User: A methionine on a helix of ferrous iron transport protein A, from Bacillota, marks one side of the site this nanobody is modelled against. Nearby lie a sheet and a proline-rich loop.

The target sequence is: MTLDKLGPGQAGVILELNTGGGMRRRLMDLGFSAGEHVECVLKSPPGDPRAYLVRGTVTALRGKDAAEITVRAEDGACNMCLAARCNSGAENKEG

The starting nanobody is: QVQLQESGGGLVAAGGSLRLSCAASGNIDSIVLTGWYRQAPGKERELVASIFSNGITLYADSVKGRFTISRDNAKNTVYLAMASLKPEDTAVYYCAALDIDYINPFANLHDQMNYWGQGTQVTVSS

A model of the two together, with the target as the first chain:
């Protein structure tokens, strides 16, 4: 899944940055690198901006930039960040 | 157009407790983060604790387990309950708030606070 799919209070582990060039380097300087724990702490009602806790720092990102970051949701978090789907179980095939 | 007023500072013996209050007024509808900062003489201002409008809280490692941040939405007031106070906690404590409309991407949120109170002194005697 991509980082933009984490809702507030949900966490995951960064697997890959799919952005290139200077943006990739800037994200890595802010702590976004493979293997790091990430938690969404803010998602505005329109969806932008978003804020993520990584390595003790809360960084704002635009939704389109968060969509370029592949994450694995942690145990207890759903693929789609939808608790209702996790409660039904059968609707979440690839979980 | 947002005013923040701190209160609750004072002199307290080591091991004691205080509760700071930050009352917000004005056009607060777009405030998404309120935090407490402190600055001791000769030191840089540092984040102590913050609370998002959705209730998520963050703490500096130096205060985890001793300080608690909370919010009373009816009063538009954020509290910092400080327990097990140490002389190292002596500082001016500032309340600050972040307006969602002025957030810059690719930057630390806690470096972008838009509104600041005037500060309240906390002195912990040994």
């Amino acid at each position: 899944m991509t980082l933009d799919k984490l809702g507030p209070g949900q966490a995951g582990v960064i697997l890959e940055l799919n952005t290139g060039g200077g943006m990739r380097r800037r994200l890595m300087d802010l702590g976004f690198s493979a293997g790091e724990h990430v938690e969404c702490v803010l998602k505005s009602p329109p969806g932008d901006p978003r804020a993520y806790l990584v390595r003790g720092t809360v960084t704002a990102l635009r939704g389109k930039d968060a969509a370029e970051i592949t994450v694995r949701a942690e145990d207890g978090a759903c693929n789609m960040c939808l608790a209702a789907r996790c409660n039904s179980g059968a609707e979440n095939k690839e979980g | 157009q947002v005013q923040l007023q701190e209160s609750g500072g004072g002199l307290v013996a080591a091991g004691g407790s205080l509760r700071l209050s930050c009352a917000a007024s004005g056009n607060i509808d777009s405030i998404v983060l309120t935090g407490w900062y402190r600055q001791a003489p000769g030191k840089e201002r540092e984040l102590v604790a913050s609370i998002f409008s959705n209730g998520i809280t963050l703490y500096a490692d130096s205060v985890k387990g001793r300080f608690t941040i909370s919010r009373d939405n009816a009063k538009n007031t954020v509290y910092l309950a400080m327990a097990s106070l140490k002389p190292e906690d002596t500082a001016v404590y500032y309340c600050a708030a972040l307006d969602i409309d002025y957030i810059n991407p690719f930057a630390n949120l806690h470096d972008q606070m838009n509104y600041w109170g005037q500060g309240t002194q906390v002195t912990v005697s040994s």

How do they meet?

Reply: All structures and outcomes here are computed, with nothing measured. Numbering runs sequentially along each chain, without an antibody scheme. The binder's CDR3 pairs backbones with the target's Val58 and Ala60 and reaches the helix carrying Met23, while CDR2 lies over the target's Val41 and Leu42. Each variant is compared with the template, the best binder so far.

User: Asn108, in CDR3, rests against the target's Thr57. What does Asn108→Thr do?

Reply: Predicted binding is essentially unchanged, so the template stays. Threonine also touches Thr57, suggesting that either small polar side chain serves. Elsewhere, the binder's Ile56 loses touch with the target's Pro8.

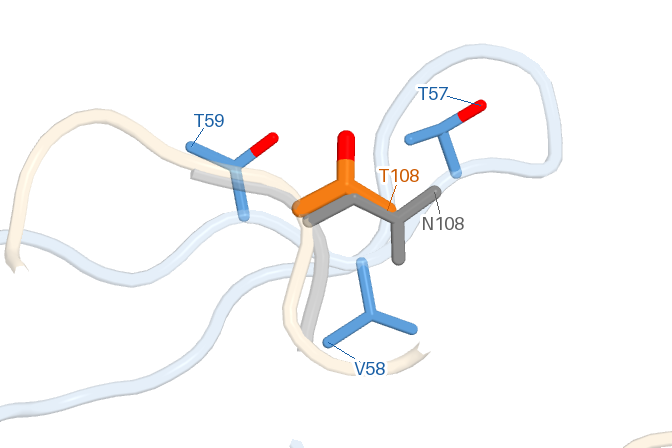
Asn108→Thr beside the target's Thr57, Val58 and Thr59, with the old side chain gray, the new one orange and target residues blue. In every panel, a dashed line is a polar contact in that particular model; only those that persist from model to model count as bonds in the text.

User: What about Phe52→Gln? That CDR2 ring covers the target's Val41 and Leu42.

Reply: The variant scores far below the template and has no reliable placement on the target. A polar amide is probably a poor cover for these hydrophobic residues.

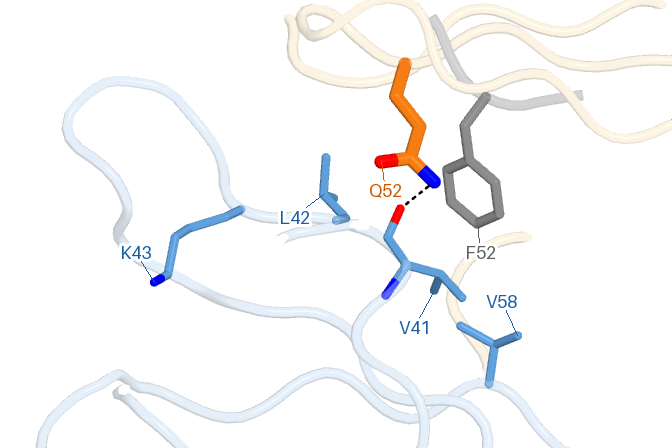
Phe52→Gln with the target's Val41, Leu42, Lys43 and Val58.

User: And Ile56→Leu + Leu58→Gly, both in CDR2? Ile56 contacts the target's Pro8 and Val41, while Leu58 grazes its Leu53 and Val58.

Reply: Predicted binding is much weaker, and the pose is too uncertain to read. Leucine changes the branching and glycine may loosen the backbone, but their effects cannot be separated.

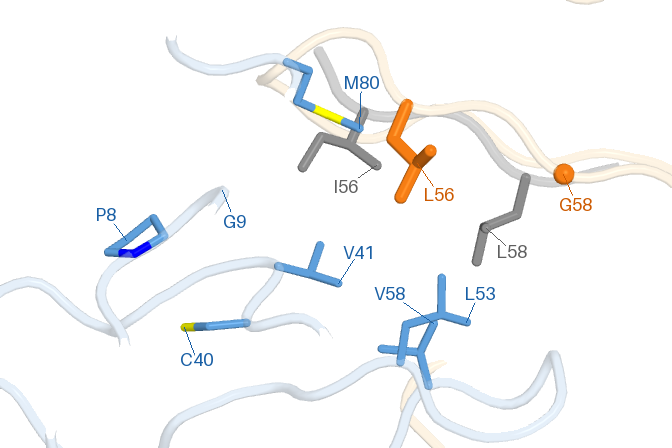
Ile56→Leu + Leu58→Gly near the target's Pro8, Val41, Leu53 and Val58.

User: What if Ile56→Ser alone replaces that contact with the target's Pro8 and Val41?

Reply: Predicted binding is reduced. Serine makes no lasting contact, although the binder's Phe52 now reaches the target's Val58. A hydroxyl seems ill suited to this nonpolar patch.

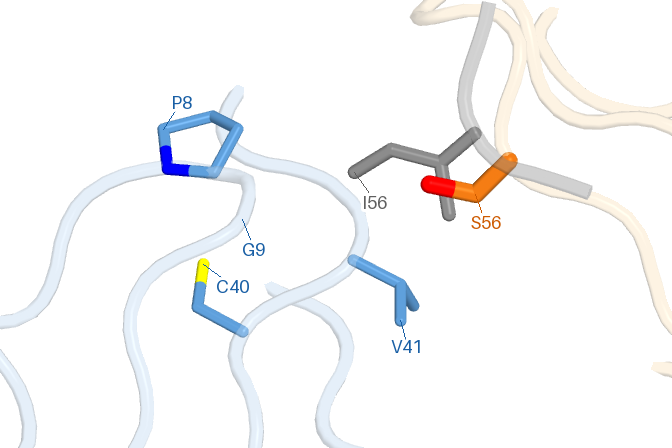
Ile56→Ser with the target's Pro8, Gly9, Cys40 and Val41.

User: How about Leu58→Trp + Asn108→Val? The leucine brushes the target's Leu53 and Val58, and the asparagine meets its Thr57.

Reply: This scores below the template. Tryptophan only skims the target's Gly56, while valine keeps the Thr57 contact. The large ring may fit poorly, though either mutation could be responsible.

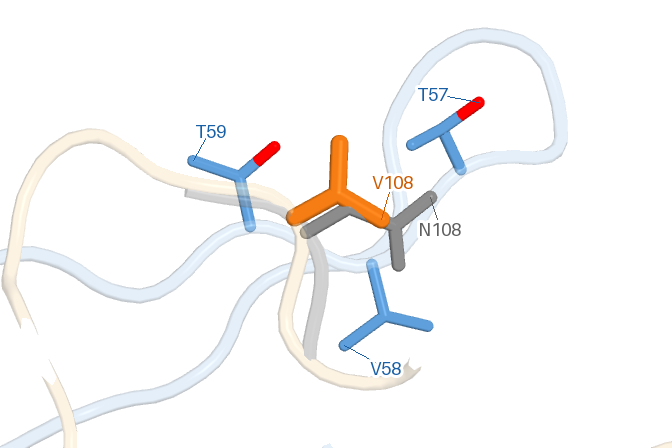
Asn108→Val beside the target's Thr57, Val58 and Thr59.

User: Consider Leu58→Phe + Phe106→Gly. Leu58 has only those light contacts. Phe106, in CDR3, nestles among the target's Met23, Arg26, Leu27, Leu30, Leu61 and Asp65, and bonds backbone to backbone with its Ala60.

Reply: Predicted binding is weaker. Phe58 settles against the target's Leu53 and Val58, but Gly106 keeps only the backbone bond. The binder's Ile56 and Leu109 also lose the target's Pro8 and Ala51, respectively. Emptying the largely hydrophobic pocket is the likely cost, though it is not isolated.

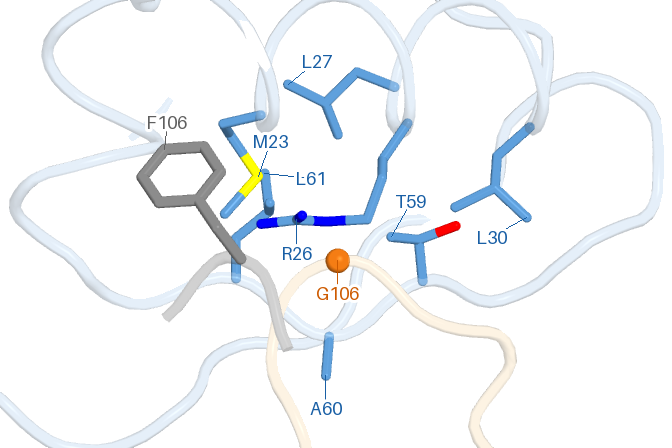
Phe106→Gly amid the target's Met23, Arg26, Leu27, Leu30 and Leu61.

User: Asn54, in CDR2, hydrogen-bonds to the backbone of the target's Val41. What comes of Asn54→Glu?

Reply: Predicted binding is improved, and this becomes the template. Glutamate gives up that bond and leans on the target's Pro8, while the binder's Phe52 gains the target's Val58. No salt bridge appears, so the longer reach may matter more than the charge.

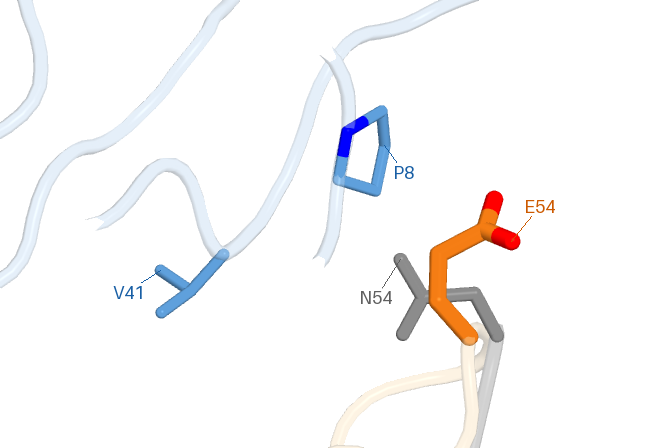
Asn54→Glu with the target's Pro8 and Val41.

User: What of Ile56→Leu + Leu58→Val + Leu109→Lys? The CDR2 pair touch the target as before. Leu109, in CDR3, lies on the target's Ala51 and Val58 and shares a backbone bond with the latter.

Reply: It scores far below the template, without a dependable pose. Burying lysine's charge on a nonpolar surface could be costly, but Ile56→Leu also features in the earlier steep drop, so the cause stays open.

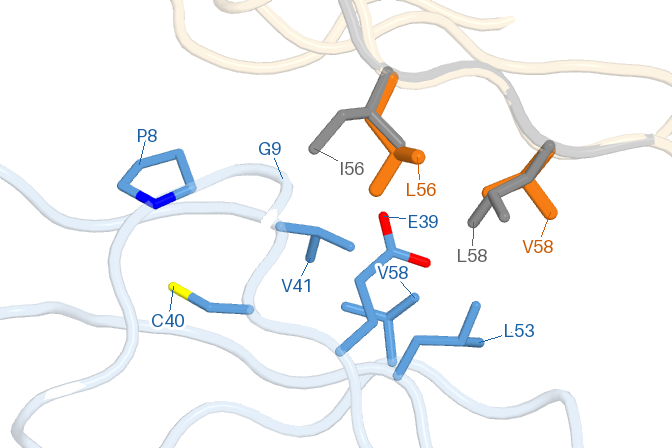
Ile56→Leu + Leu58→Val, laid onto the earlier design's pose, near the target's Pro8, Val41, Leu53 and Val58.

User: And Ile100→Phe + Leu109→Ile, both in CDR3? Ile100 touches the target's Ser44 and Pro49, and Leu109 its Ala51 and Val58.

Reply: Predicted binding is stronger, and both mutations enter the template. Phe100 spreads over the target's Ser44, Pro45 and Pro46. Ile109 keeps the backbone bond and contacts the target's Val58 and Ala60. Aromatic rings stack well on prolines and isoleucine suits strands, so either may contribute.

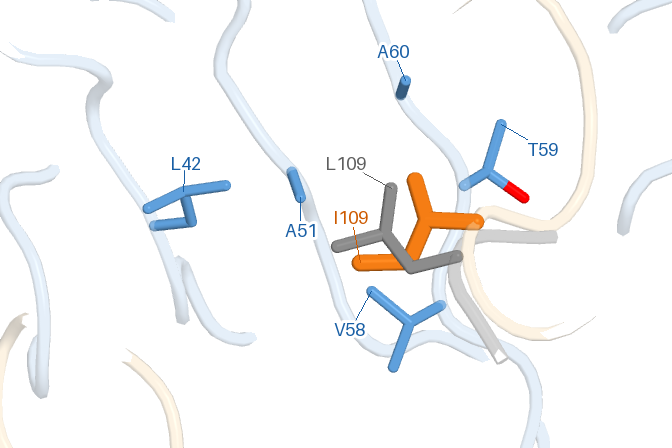
Leu109→Ile with the target's Leu42, Ala51, Val58, Thr59 and Ala60.

User: Ile56 still sits on the target's Pro8 and Val41. How does Ile56→Ala fare?

Reply: It scores level with the template, which is retained. Alanine keeps Val41 and lets go of Pro8. Nonpolar character may count for more than bulk here, although the serine comparison involves an earlier template.

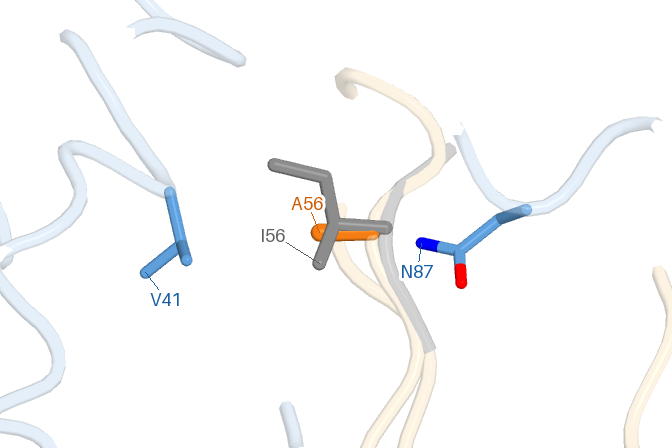
Ile56→Ala near the target's Val41 and Asn87, with the old binder laid onto the new pose.

User: What about Glu54→Asn + Ala107→Gly? Glu54 touches the target's Pro8, and Ala107, in CDR3, pairs its backbone with the target's Ala60.

Reply: Predicted binding is reduced. Asn54 trades Pro8 for its old bond to the target's Val41, and Gly107 preserves the pairing. Undoing the earlier gain plausibly explains this, though glycine's flexibility could add to it.

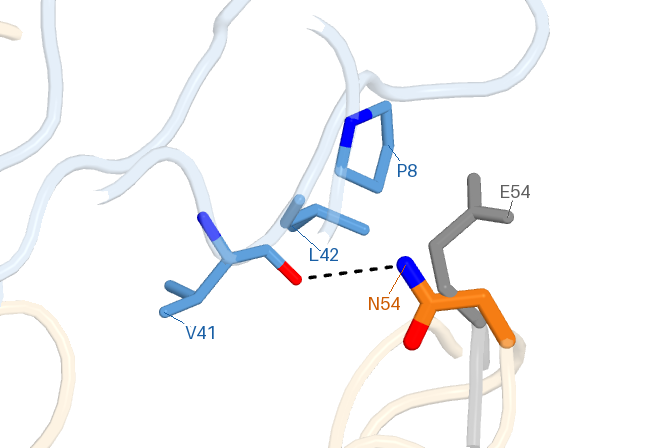
Glu54→Asn near the target's Pro8, Val41 and Leu42, with the old binder laid onto the new pose.

User: Phe52 now contacts the target's Val41, Leu42 and Val58. What happens with Phe52→Trp?

Reply: Predicted binding is far weaker. Tryptophan keeps those neighbours and adds the target's Ala51, so the contacts do not explain the drop. Together with the glutamine result, this suggests a need for both hydrophobicity and roughly phenylalanine's size.

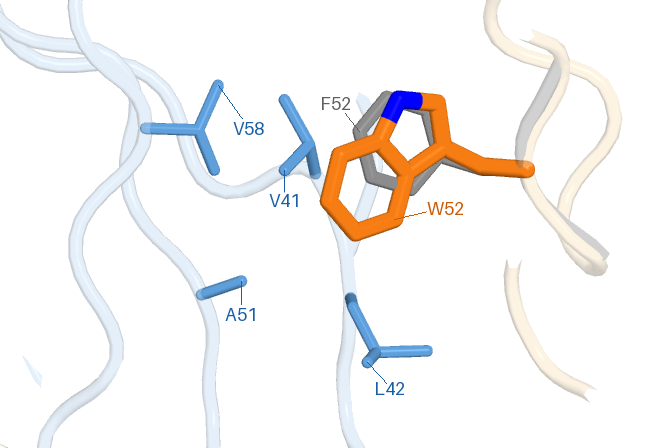
Phe52→Trp among the target's Val41, Leu42, Ala51 and Val58, with the old binder laid onto the new pose.

User: Take Ile56→Arg + Ile103→Leu + Phe106→Leu. Ile56 meets the target's Pro8 and Val41, Ile103 in CDR3 touches its Pro49, and Phe106 fills the pocket by its Met23.

Reply: The variant scores below the template. Arg56 keeps Val41 and forms a salt bridge with the target's Glu39, while Leu103 adds the target's Ala60. Leu106 holds its Ala60 bond, and its backbone gains one to the target's Arg26, but its packing shrinks to Met23 and Arg26. An underfilled pocket may outweigh the additions, though no mutation is isolated.

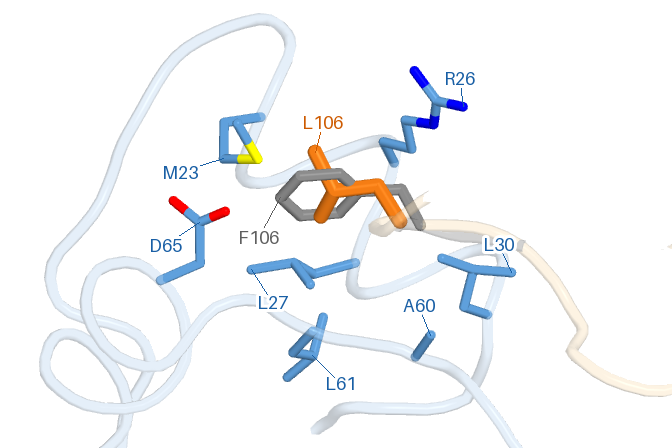
Phe106→Leu amid the target's Met23, Arg26, Leu27, Leu30, Leu61 and Asp65.

User: And Phe100→Asn + Ala107→Val? The ring lies along the target's Ser44, Pro45 and Pro46, and the alanine bonds to its Ala60 backbone.

Reply: Predicted binding is weaker. Asn100 hydrogen-bonds to Ser44 but leaves the prolines, while Val107 maintains the backbone bond. Lost stacking is a reasonable explanation, with valine's share unknown.

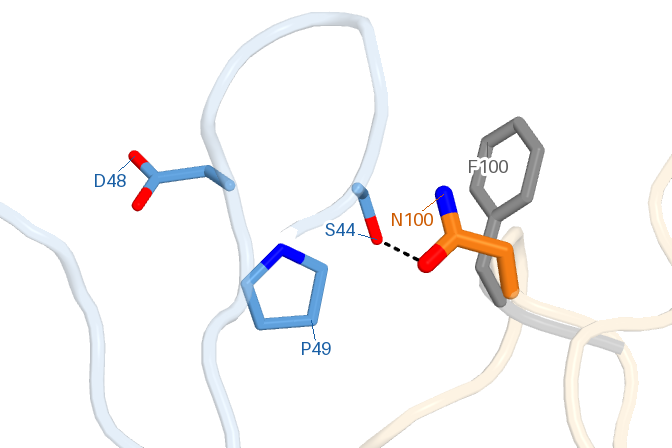
Phe100→Asn near the target's Ser44, Asp48 and Pro49, with the old binder laid onto the new pose.

User: How about Ile56→Phe + Phe106→Tyr + Ala107→Leu? The old residues meet the target's Pro8 and Val41, its Met23 pocket and its Ala60 backbone, respectively.

Reply: Predicted binding is reduced. Phe56 touches only Val41. Tyr106 gains the target's Arg62 and a hydrogen bond to its Asp65, but loses its Leu27 and Leu30. Both backbone bonds to the target's Ala60 persist, though the binder's Ile109 slips off that residue. The hydroxyl may draw the ring away from the leucines, but the other mutations could matter too.

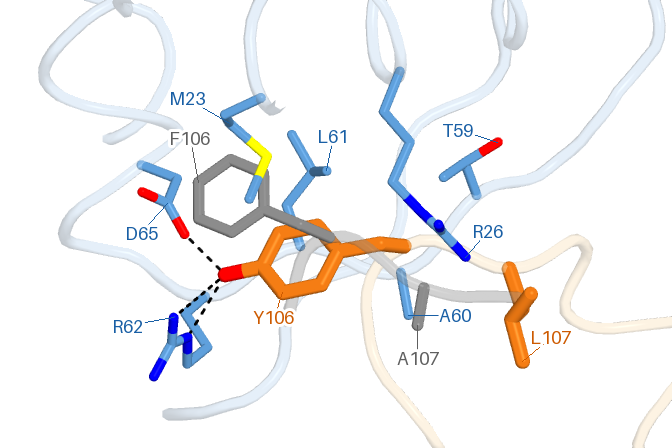
Phe106→Tyr + Ala107→Leu with the target's Met23, Arg26, Ala60, Leu61, Arg62 and Asp65.

User: What does Glu54→Gln do to the residue resting on the target's Pro8?

Reply: Predicted binding holds steady, and the template keeps glutamate. Glutamine stays on Pro8 and adds a hydrogen bond to the backbone of the target's Lys43. This supports the idea that length matters more than charge.

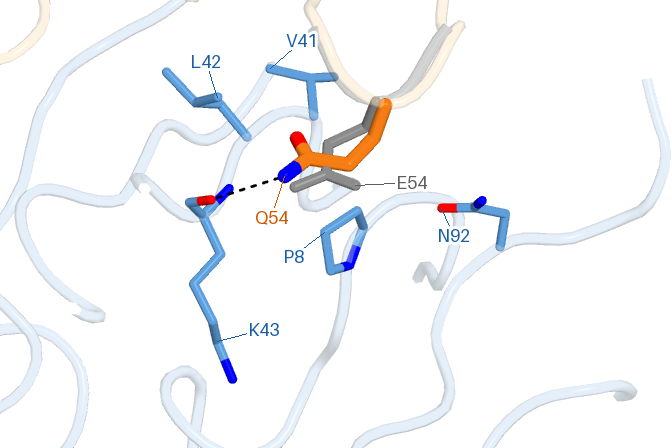
Glu54→Gln with the target's Pro8, Val41, Leu42 and Lys43.

User: Ser30, in CDR1, has no consistent target contact. What about Ser30→Asn?

Reply: It scores about the same, leaving the template as it is. Asparagine also stays clear of the target, presumably facing solvent.

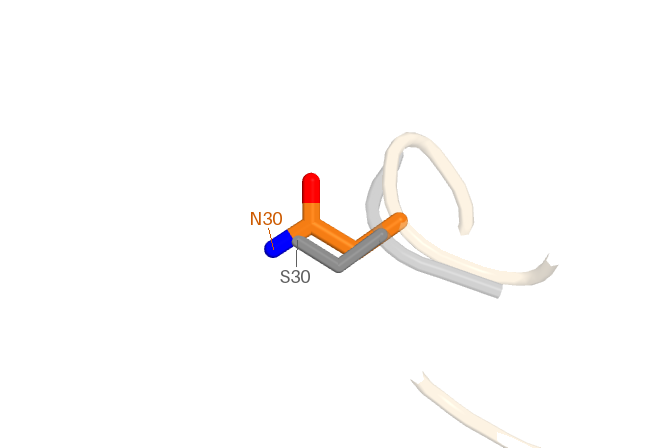
Ser30→Asn, with no target residue close enough to draw.

User: And Phe100→Tyr + Pro105→Glu + Ala107→Leu, all in CDR3? Phe100 covers the target's Ser44, Pro45 and Pro46, Pro105 touches its Arg62, and Ala107 pairs with its Ala60.

Reply: This scores above the template and replaces it. Tyr100 and Leu107 preserve the old contacts. Glu105 lies against the target's Leu61 and Arg62 and hydrogen-bonds to the Arg62 backbone. It also approaches the like-charged Asp65 of the target, which the binder's Phe106 no longer touches. The new bond may outweigh that repulsion, but no single mutation can take the credit.

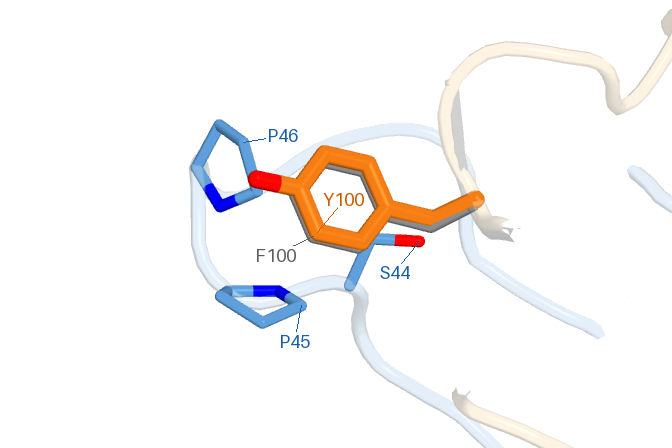
Phe100→Tyr over the target's Ser44, Pro45 and Pro46, with the old binder laid onto the new pose.

User: Which design is best overall?

Reply: That one, carrying Asn54→Glu + Ile100→Tyr + Pro105→Glu + Ala107→Leu + Leu109→Ile. It scores far above the start, and its interface is predicted with confidence.

Its sequence is: QVQLQESGGGLVAAGGSLRLSCAASGNIDSIVLTGWYRQAPGKERELVASIFSEGITLYADSVKGRFTISRDNAKNTVYLAMASLKPEDTAVYYCAALDYDYINEFLNIHDQMNYWGQGTQVTVSS

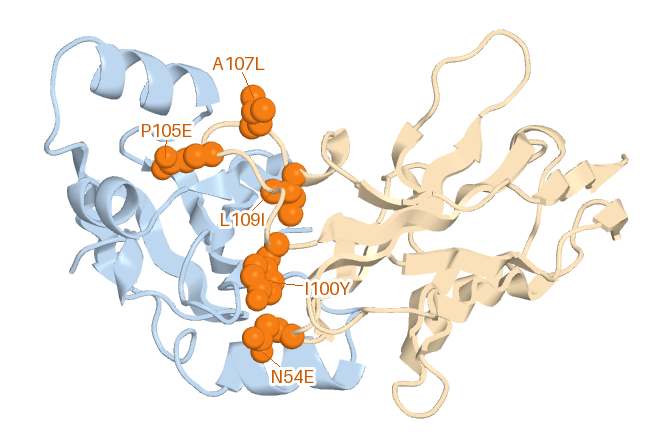
The whole final complex, with the target pale blue, the binder pale orange and side chains that differ from the start as orange spheres.

User: So what does this target want from a binder?

Reply: The predictions favor a CDR3 whose backbone pairs with the target's Val58 and Ala60, with nonpolar packing on either side. They favor phenylalanine at binder position 106 for the Met23 pocket, an aromatic ring at 100 for the proline loop, and a branched hydrophobic residue at 109. Glu105 and Leu107 fit as well. Evidence for all these positions comes from combined mutations.

In CDR2, single mutations point to phenylalanine at 52 over the target's Val41 and Leu42, glutamate or glutamine at 54 against its Pro8, and isoleucine or alanine at 56.

They disfavor glutamine or tryptophan at 52 and serine at 56. Less certainly, they argue against leucine at 56, lysine at 109, and replacing the rings at 100 or 106 with smaller side chains, even when a new hydrogen bond comes in exchange.